The target was cell division protein ZapA from Cyclobacteriaceae.

Target sequence: MDVFEILAELERREEQIEIKLKKILEANLNPFPGERIQKAKLLLKLIYEFKKHIQADEFIQAGMKLRDLEIEGLMILVEKSPSLK

Starting nanobody (VHH), numbered sequentially along the chain: EVQLVESGGGLVQPGGSLRLSCAASGFTFKYYAMSWVRQAPGKGLEWIGRITVDGRTFYNPSLKSLVTISRDNSKNTLYLQMNSLRAEDTATYYCARVIGASAGNPDDGIDYWGQGTTVTVSS

Predicted starting complex, target first:
Amino acid sequence: MDVFEILAELERREEQIEIKLKKILEANLNPFPGERIQKAKLLLKLIYEFKKHIQADEFIQAGMKLRDLEIEGLMILVEKSPSLK
Amino acid sequence: EVQLVESGGGLVQPGGSLRLSCAASGFTFKYYAMSWVRQAPGKGLEWIGRITVDGRTFYNPSLKSLVTISRDNSKNTLYLQMNSLRAEDTATYYCARVIGASAGNPDDGIDYWGQGTTVTVSS
Repeated sequence: MDVFEILAELERREEQIEIKLKKILEANLNPFPGERIQKAKLLLKLIYEFKKHIQADEFIQAGMKLRDLEIEGLMILVEKSPSLK
Repeated sequence: EVQLVESGGGLVQPGGSLRLSCAASGFTFKYYAMSWVRQAPGKGLEWIGRITVDGRTFYNPSLKSLVTISRDNSKNTLYLQMNSLRAEDTATYYCARVIGASAGNPDDGIDYWGQGTTVTVSS
């Protein structure tokens, strides 16, 4: 996948995470799902940092954030395997 | 440097249509989500909508039926199509570059604004 395709996919994942996070917060669950909320916030922060690095032409740092996302369980390259040879 | 230059504003009759353009330069346009925002005389800023790097759009629910946002990454240009214009659509229209969180607060993450183009809808 090229940089543009990764950026577009992460925008989609960001939107999905934000929608889920809003629903969880509005549901006022008991017990309070603190770990799920903190994971969602961490993923959003890492996506934000990735985007900032791409926008600043800092591609090595962006790659490090993409690996951080993978470590936290957000994988995009498996779903886009056809762009690999 | 970074520039966002809106054009296509002017005087239009009620019920008319208008397409605004925003020419971008000085940055890699295709890596940024973009927004349109407007400000009517004597009023606050009103978010119109946002478009992702790959062209998906999100709109202010109150304006959704009246506007269409599009982009052409090969021309570094953002567009706003407006239809069925009314006097209350009289405003200065700004294009804006989005940096950072795009799914949180619609007004957050805008780091650069154009000079604006004025649309006047008069009967």

All structures and outcomes here came from computational prediction, and none was measured in an experiment.

## Round 1: V53F

Given V53F in CDR2, the model expected greatly diminished binding, and the starting design remained the running best. The valine had nestled against target F4, L7, A8 and E11, with a backbone hydrogen bond to E11. With phenylalanine, the binder could not be placed reliably, suggesting that the ring was too large for this patch of helix.

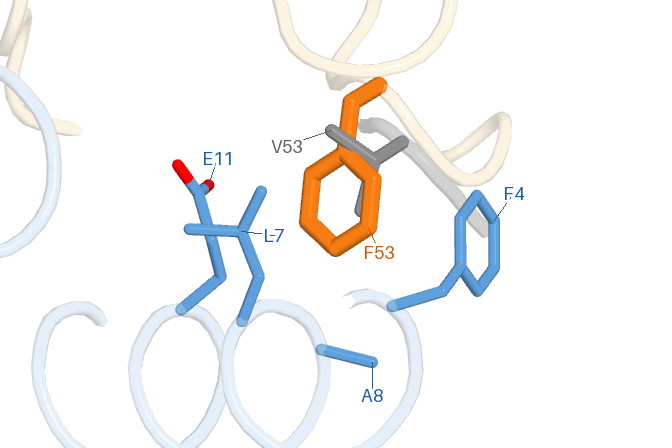
V53F beside target F4, L7, A8 and E11, with the old side chain gray, the new one orange and target residues blue. Dashes in these pictures mark polar contacts in a single prediction; the discussion ignores those that don't recur across predictions.

## Round 2: T52N

The T52N variant was predicted to bind worse and was dropped. Asparagine preserved this CDR2 position's contact with target E11 and added a hydrogen bond to E15, but binder D54 lost touch with target F4. A new hydrogen bond may not repay a disturbance to neighboring packing.

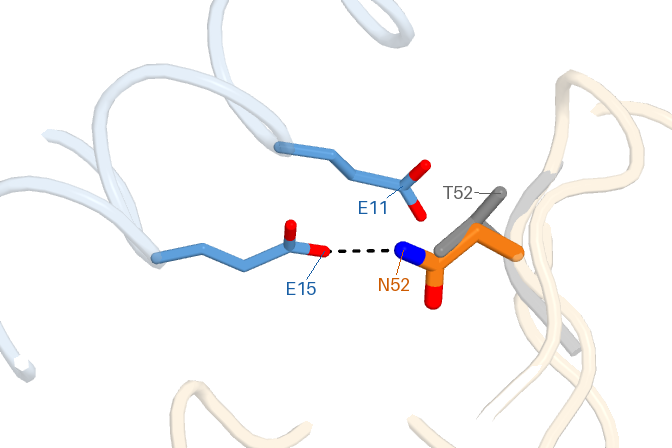
T52N with target E11 and E15.

## Round 3: V53K

Swapping in V53K gave a much weaker binder in the prediction, so valine stayed. Its fit against target F4, L7, A8 and E11 gave way to an uncertain binding arrangement. Although E11 offered an opposite charge, a long, charged lysine probably suited this largely nonpolar spot poorly.

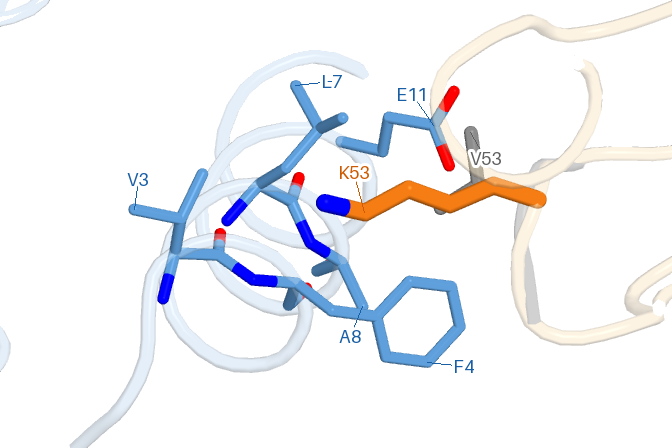
V53K laid onto the earlier design's pose, with target V3, F4, L7, A8 and E11.

## Round 4: A101L

With A101L in CDR3, expected binding was essentially unaltered, and the mutation was not kept. Alanine had only grazed target E14 and Y48, and leucine did the same. Extra hydrophobic surface generally helps only when it becomes buried.

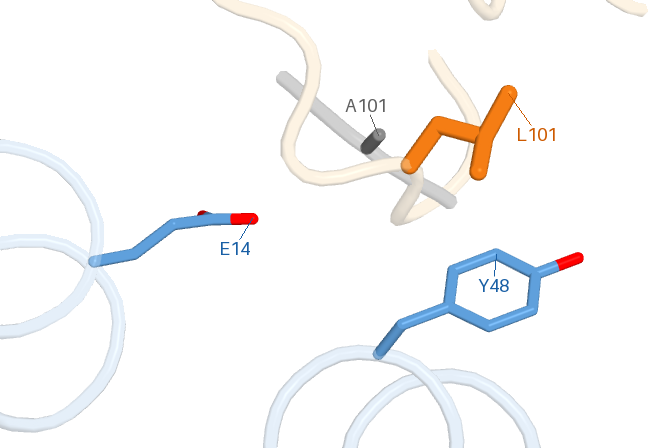
A101L near target E14 and Y48.

## Round 5: Y32N

For the Y32N variant, modelled binding was far better, making it the running best. The CDR1 tyrosine had leaned on target Q55 and hydrogen-bonded to its backbone, whereas asparagine hardly reached it.

The gains appeared elsewhere: binder Y31 met target F4, binder R97 met target Q55, and binder I99 formed a backbone hydrogen bond to target K51. Meanwhile, binder K30 left target F4, and binder Y31 lost its backbone bond to Q55. A smaller, neutral residue may have let CDR1 and CDR3 settle more favorably.

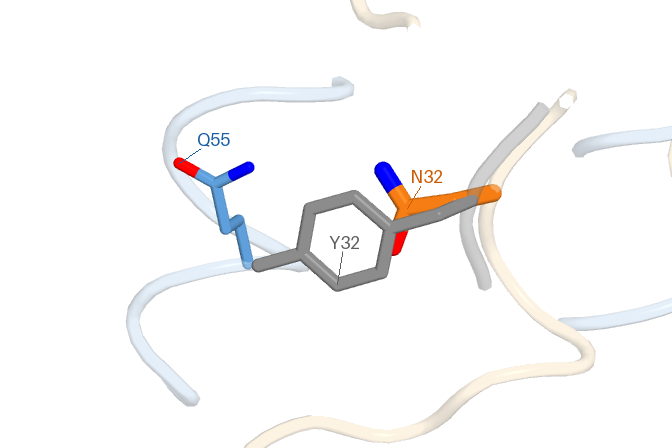
Y32N beside target Q55.

## Round 6: A103I

Swapping in A103I left predicted binding much like that of the running best, which stayed unchanged. This CDR3 position exchanged a faint touch on target E18 for contact with target L44. The hydrophobic pairing was chemically sensible but brought no clear benefit alone.

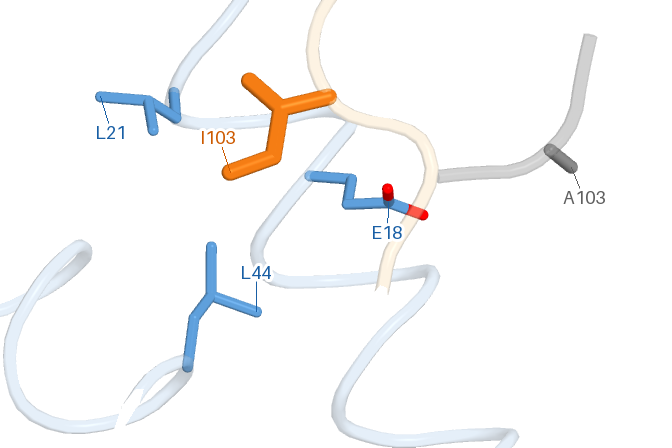
A103I with target E18, L21 and L44, the old binder laid onto the new pose.

## Round 7: R97G and D111E

Given R97G and D111E together, the model expected sharply diminished binding, and both were discarded. In CDR3, R97 had rested against target Q55 while D111 hydrogen-bonded to it. The variant had no dependable pose. Removing one side chain and lengthening the other could each have unsettled the loop, and their effects could not be separated.

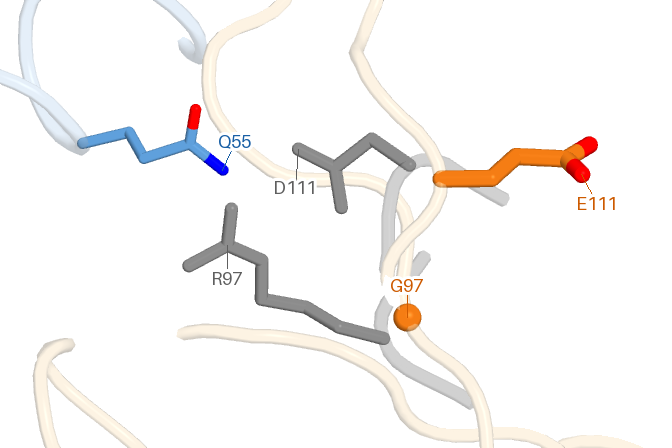
R97G and D111E laid onto the earlier design's pose, near target Q55.

## Round 8: R97H

The R97H variant was computed to bind far worse, so arginine stayed. Histidine still lay against target Q55, and the contacts did not explain the drop. Arginine's reach or positive charge may have supported CDR3 in a way that a shorter, mostly neutral residue could not.

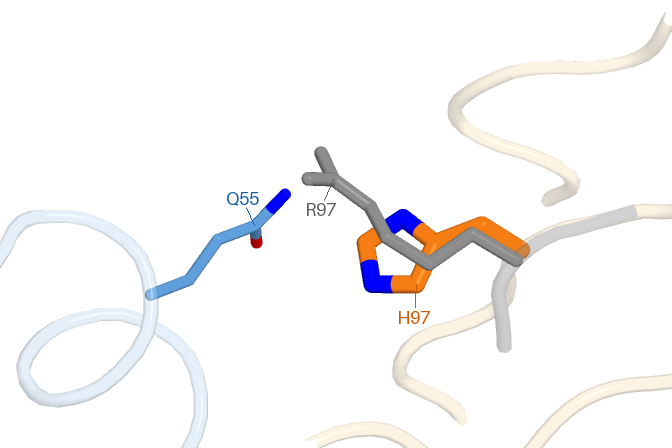
R97H next to target Q55.

## Round 9: Y31R and T52D

Introducing Y31R and T52D produced a far weaker predicted binder, which was set aside. Binder Y31 had covered target V3, F4, L7 and I54, and binder T52 had touched target E11. Afterward, no convincing placement emerged. Either mutation could have been responsible, since arginine brought charge to a hydrophobic patch and aspartate put one acid beside another.

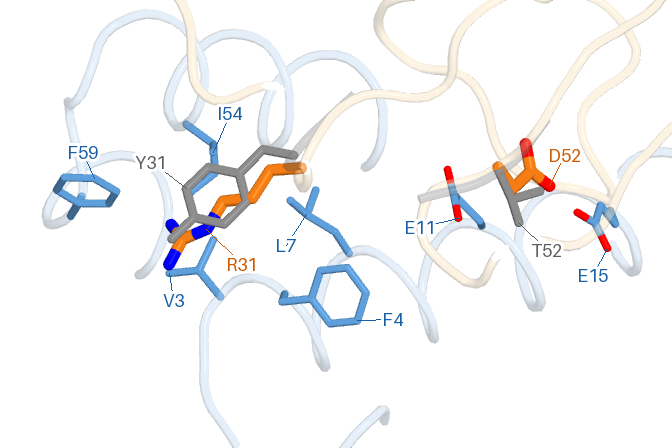
Y31R and T52D laid onto the earlier design's pose, with target residues including V3, F4, L7, E11 and I54.

## Round 10: Y31F and A103G

With Y31F and A103G, the model expected about the same binding, and neither was carried forward. Phenylalanine preserved the contacts with target V3, F4, L7 and I54, suggesting that the ring mattered more than tyrosine's hydroxyl. Glycine, like alanine before it, merely brushed target E18.

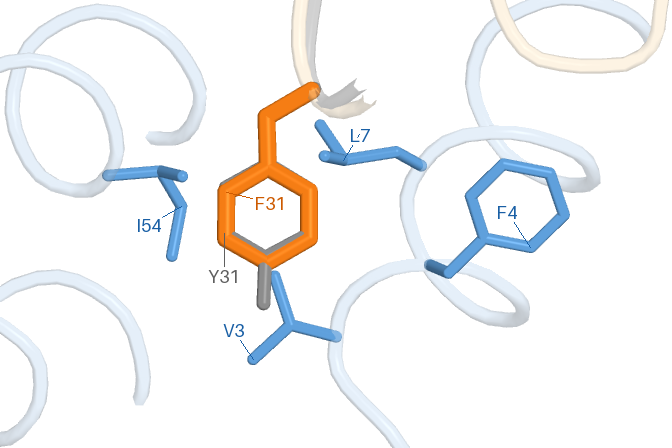
Y31F against target V3, F4, L7 and I54.

## Round 11: A103I and D107L

For the variant combining A103I and D107L, predicted binding was better, and it became the running best. Where alanine had skimmed target E18, isoleucine pressed against E18, L21 and L44, and binder A101 also reached L44. Binder position 107 made no lasting target contact before or after.

Because A103I alone had changed little in round 6, D107L apparently contributed indirectly, perhaps by altering how CDR3 presented the isoleucine. Whether it would have helped alone was not tested.

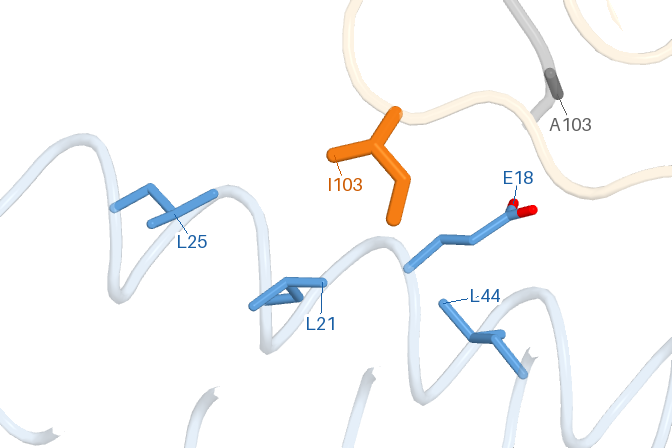
A103I with target E18, L21, L25 and L44, the old binder laid onto the new pose.

## Round 12: T52K and V53W

Swapping in T52K and V53W left the binder much weaker in the model, and both were rejected. Both original residues had contacted target E11, with the valine also against F4, L7 and A8. The variant's placement was uncertain. Tryptophan's bulk fitted the earlier trouble at binder position 53, although lysine may have contributed too.

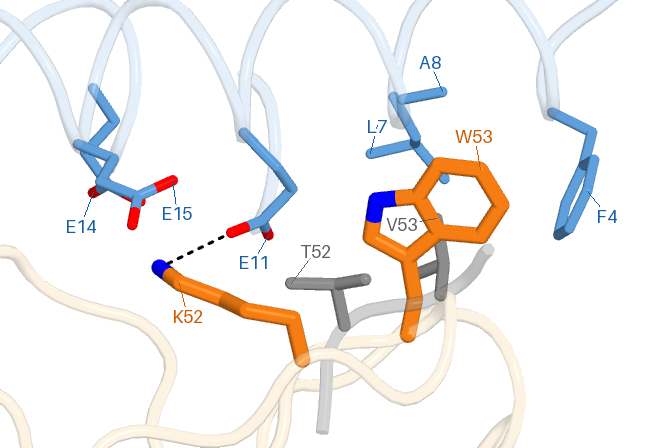
T52K and V53W with target F4, L7, A8, E11, E14 and E15.

## Round 13: R56N and I103L

Given R56N and I103L, expected binding was greatly diminished, and the running best stood. Binder R56 had formed a salt bridge with target E15 while lying against target R12, despite their like charges. Asparagine held neither contact. Leucine, branched differently from isoleucine, only grazed target E18, L21 and L44. Both a charge pair and close packing were lost, so neither mutation could take all the blame.

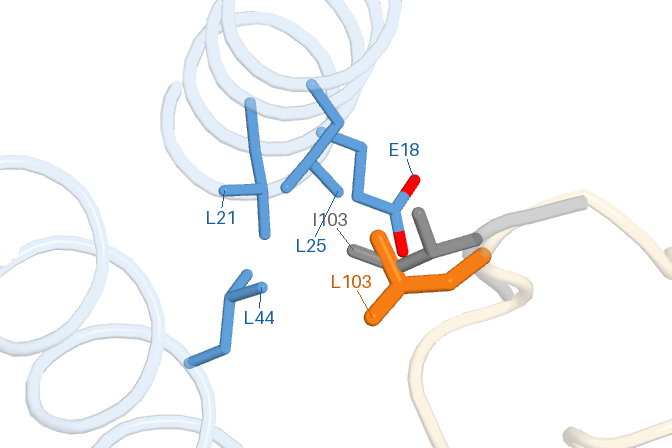
I103L near target E18, L21, L25 and L44.

## Round 14: I99L and G100S

The variant with I99L and G100S was predicted to bind about as well as the running best and was not adopted. Leucine retained the contacts with target Y48, K51 and K52, including the backbone bond to K51. Serine, like glycine, lightly touched target E14 and Y48, and also brushed K51.

Binder N32 gained a hydrogen bond to target Q55, and binder I103 gained contact with target E15 and a backbone bond to E18. However, I103 left target L21, and binder A101 left target E18 and L44. These shifts may have cancelled out.

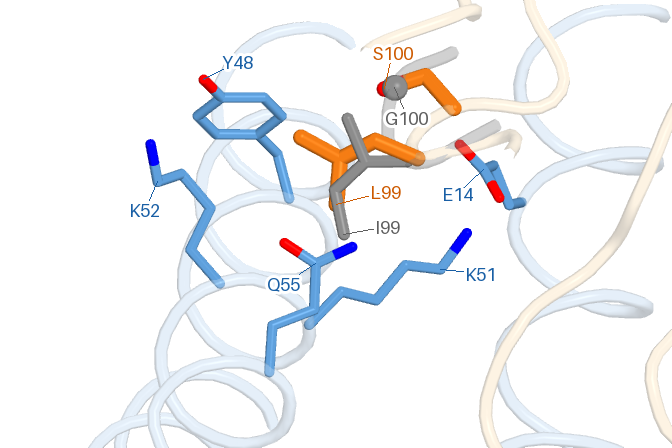
I99L and G100S with target E14, Y48, K51, K52 and Q55.

## Round 15: V53Y

With V53Y swapped in, the nanobody ended up a far weaker predicted binder, and valine was retained. No trustworthy pose replaced the fit against target F4, L7, A8 and E11. Every replacement tried here was larger than valine, pointing to limited room as the shared problem.

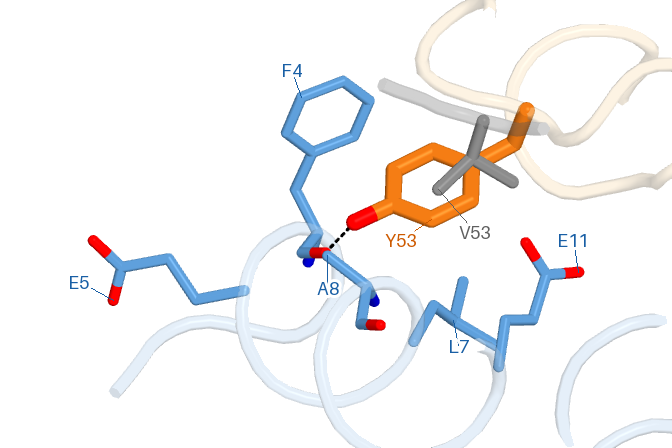
V53Y beside target F4, E5, L7, A8 and E11.

## Round 16: N32D

Given N32D, the model expected severely diminished binding, so asparagine stayed. It had only lightly touched target Q55, yet with aspartate the complex could not be modelled confidently. That slight contact did not explain the loss. Since the two residues are similar in size, the added charge or the missing amide hydrogen-bond donor was a likelier cause than crowding.

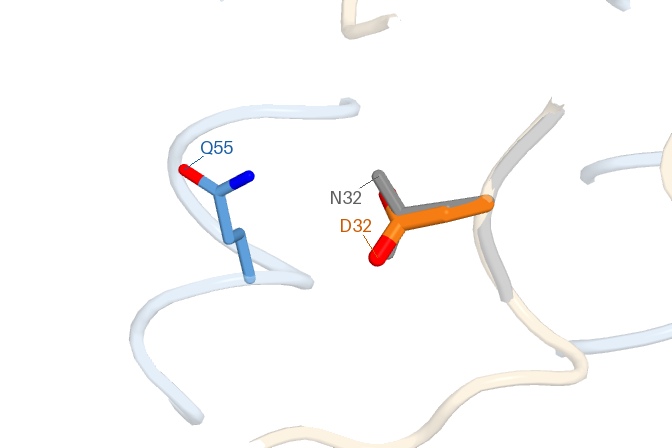
N32D laid onto the earlier design's pose, near target Q55.

## Round 17: G100M

For the G100M variant, computed binding was better, and it became the running best. Glycine had scarcely reached target E14 and Y48, whereas methionine lay against E14, L44, I47, Y48 and K51. Binder A101 gave up its packing with target E14, E18 and L44.

Binder N32 gained a hydrogen bond to target Q55, and binder I103 gained contact with target E15 and a backbone bond to E18. Those gains had also appeared in round 14 without benefit, so the improvement more likely came from methionine filling a largely hydrophobic space that glycine and serine left open.

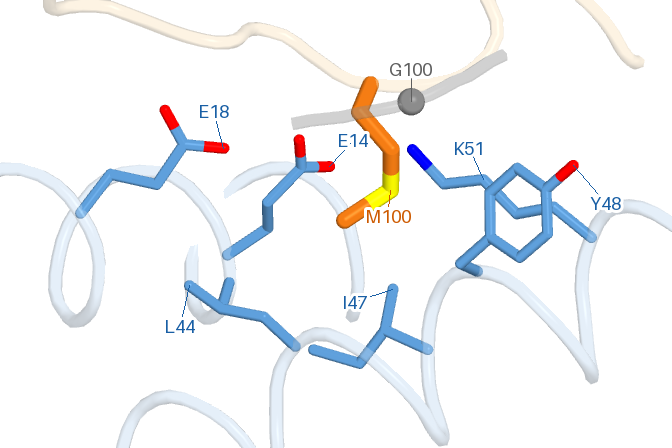
G100M among target E14, E18, L44, I47, Y48 and K51.

## Round 18: D54T and D111E

Swapping in D54T and D111E made the modelled binder much weaker, and neither was kept. Threonine still touched target F4 and A8 but lost aspartate's salt bridge to target R12, along with its unfavorable closeness in charge to E11. Binder E111 kept the hydrogen bond to target Q55 and added a salt bridge to K52. Losing the R12 pairing was a plausible cause, but D111E, also present in round 7, was never tested alone.

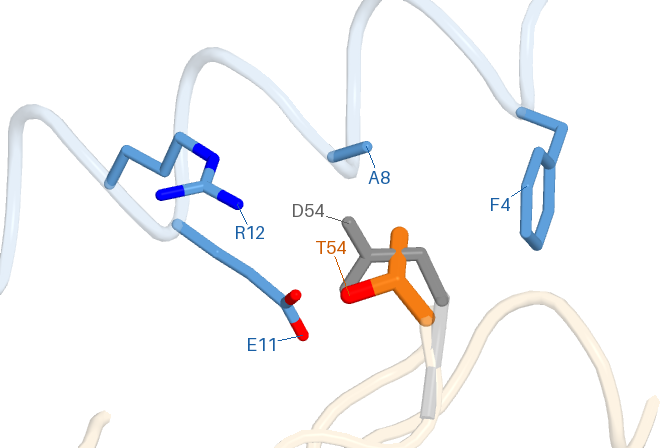
D54T with target F4, A8, E11 and R12.

## Round 19: R50K and I99P

With R50K and I99P, expected binding fell steeply, and the running best was unchanged. Lysine kept the positive charge but lost arginine's salt bridge to target E15. Proline retained contact with target Y48 and the backbone bond to K51, but no longer packed against K51 or K52.

Binder M100 also withdrew from target E14, L44 and I47, while binder A101 returned to target E14, E18 and L44. Proline's constrained backbone may have reshaped CDR3, though its effect could not be separated from that of R50K.

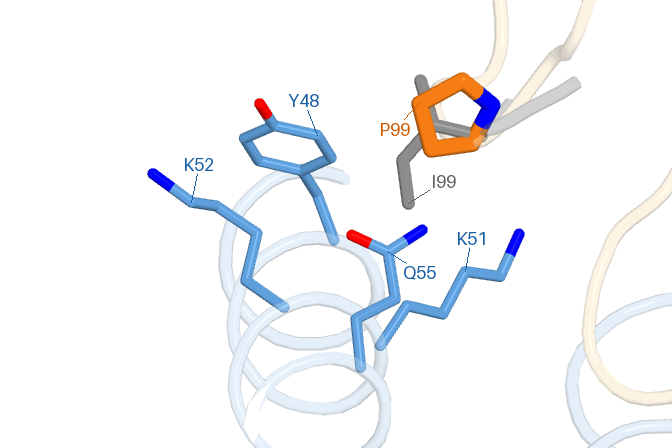
I99P near target Y48, K51, K52 and Q55.

## The final design and what the target favored

The best design overall came from round 17. It carried Y32N, G100M, A103I and D107L, and was predicted to bind far better than the start, with a confidently modelled interface.

Final sequence: EVQLVESGGGLVQPGGSLRLSCAASGFTFKYNAMSWVRQAPGKGLEWIGRITVDGRTFYNPSLKSLVTISRDNSKNTLYLQMNSLRAEDTATYYCARVIMASIGNPLDGIDYWGQGTTVTVSS

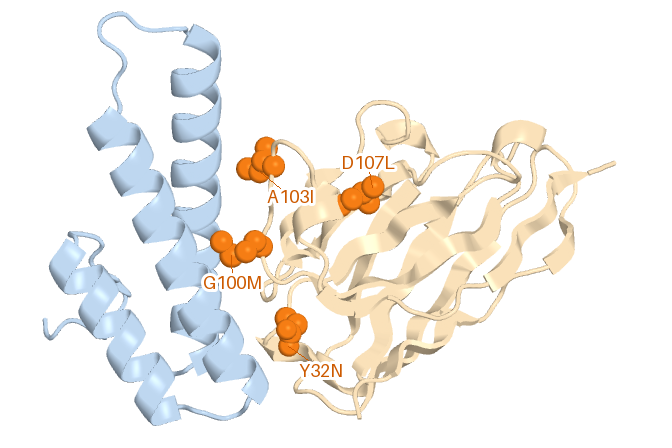
The whole final complex, with the target pale blue, the binder pale orange and side chains that differ from the start as orange spheres.

The predictions favored an aromatic ring at binder position 31 over target V3, F4, L7 and I54, beside a small, neutral asparagine at 32 facing target Q55. In CDR2, they favored threonine at 52 and compact valine at 53, flanked by complementary charges: binder D54 for target R12, and binder R50 and R56 for target E15. Support for those salt bridges came only from paired mutations.

In CDR3, they favored isoleucine or leucine at 99 and a long, flexible methionine at 100, reaching target L44, I47 and Y48. Isoleucine at 103, finally lying against target E15, E18 and I19, helped in company with leucine at 107. Binder A101 and S102 made backbone hydrogen bonds to target E14 and E18, respectively, and binder D111 hydrogen-bonded to target Q55. Binder R97 appeared worth preserving despite its closeness to positively charged target K52.

The predictions argued against larger residues at binder position 53, asparagine at 52, tyrosine or aspartate at 32, and histidine at 97. Charge at 31 or 52 and proline at 99 also looked risky, though each was tried only alongside another mutation.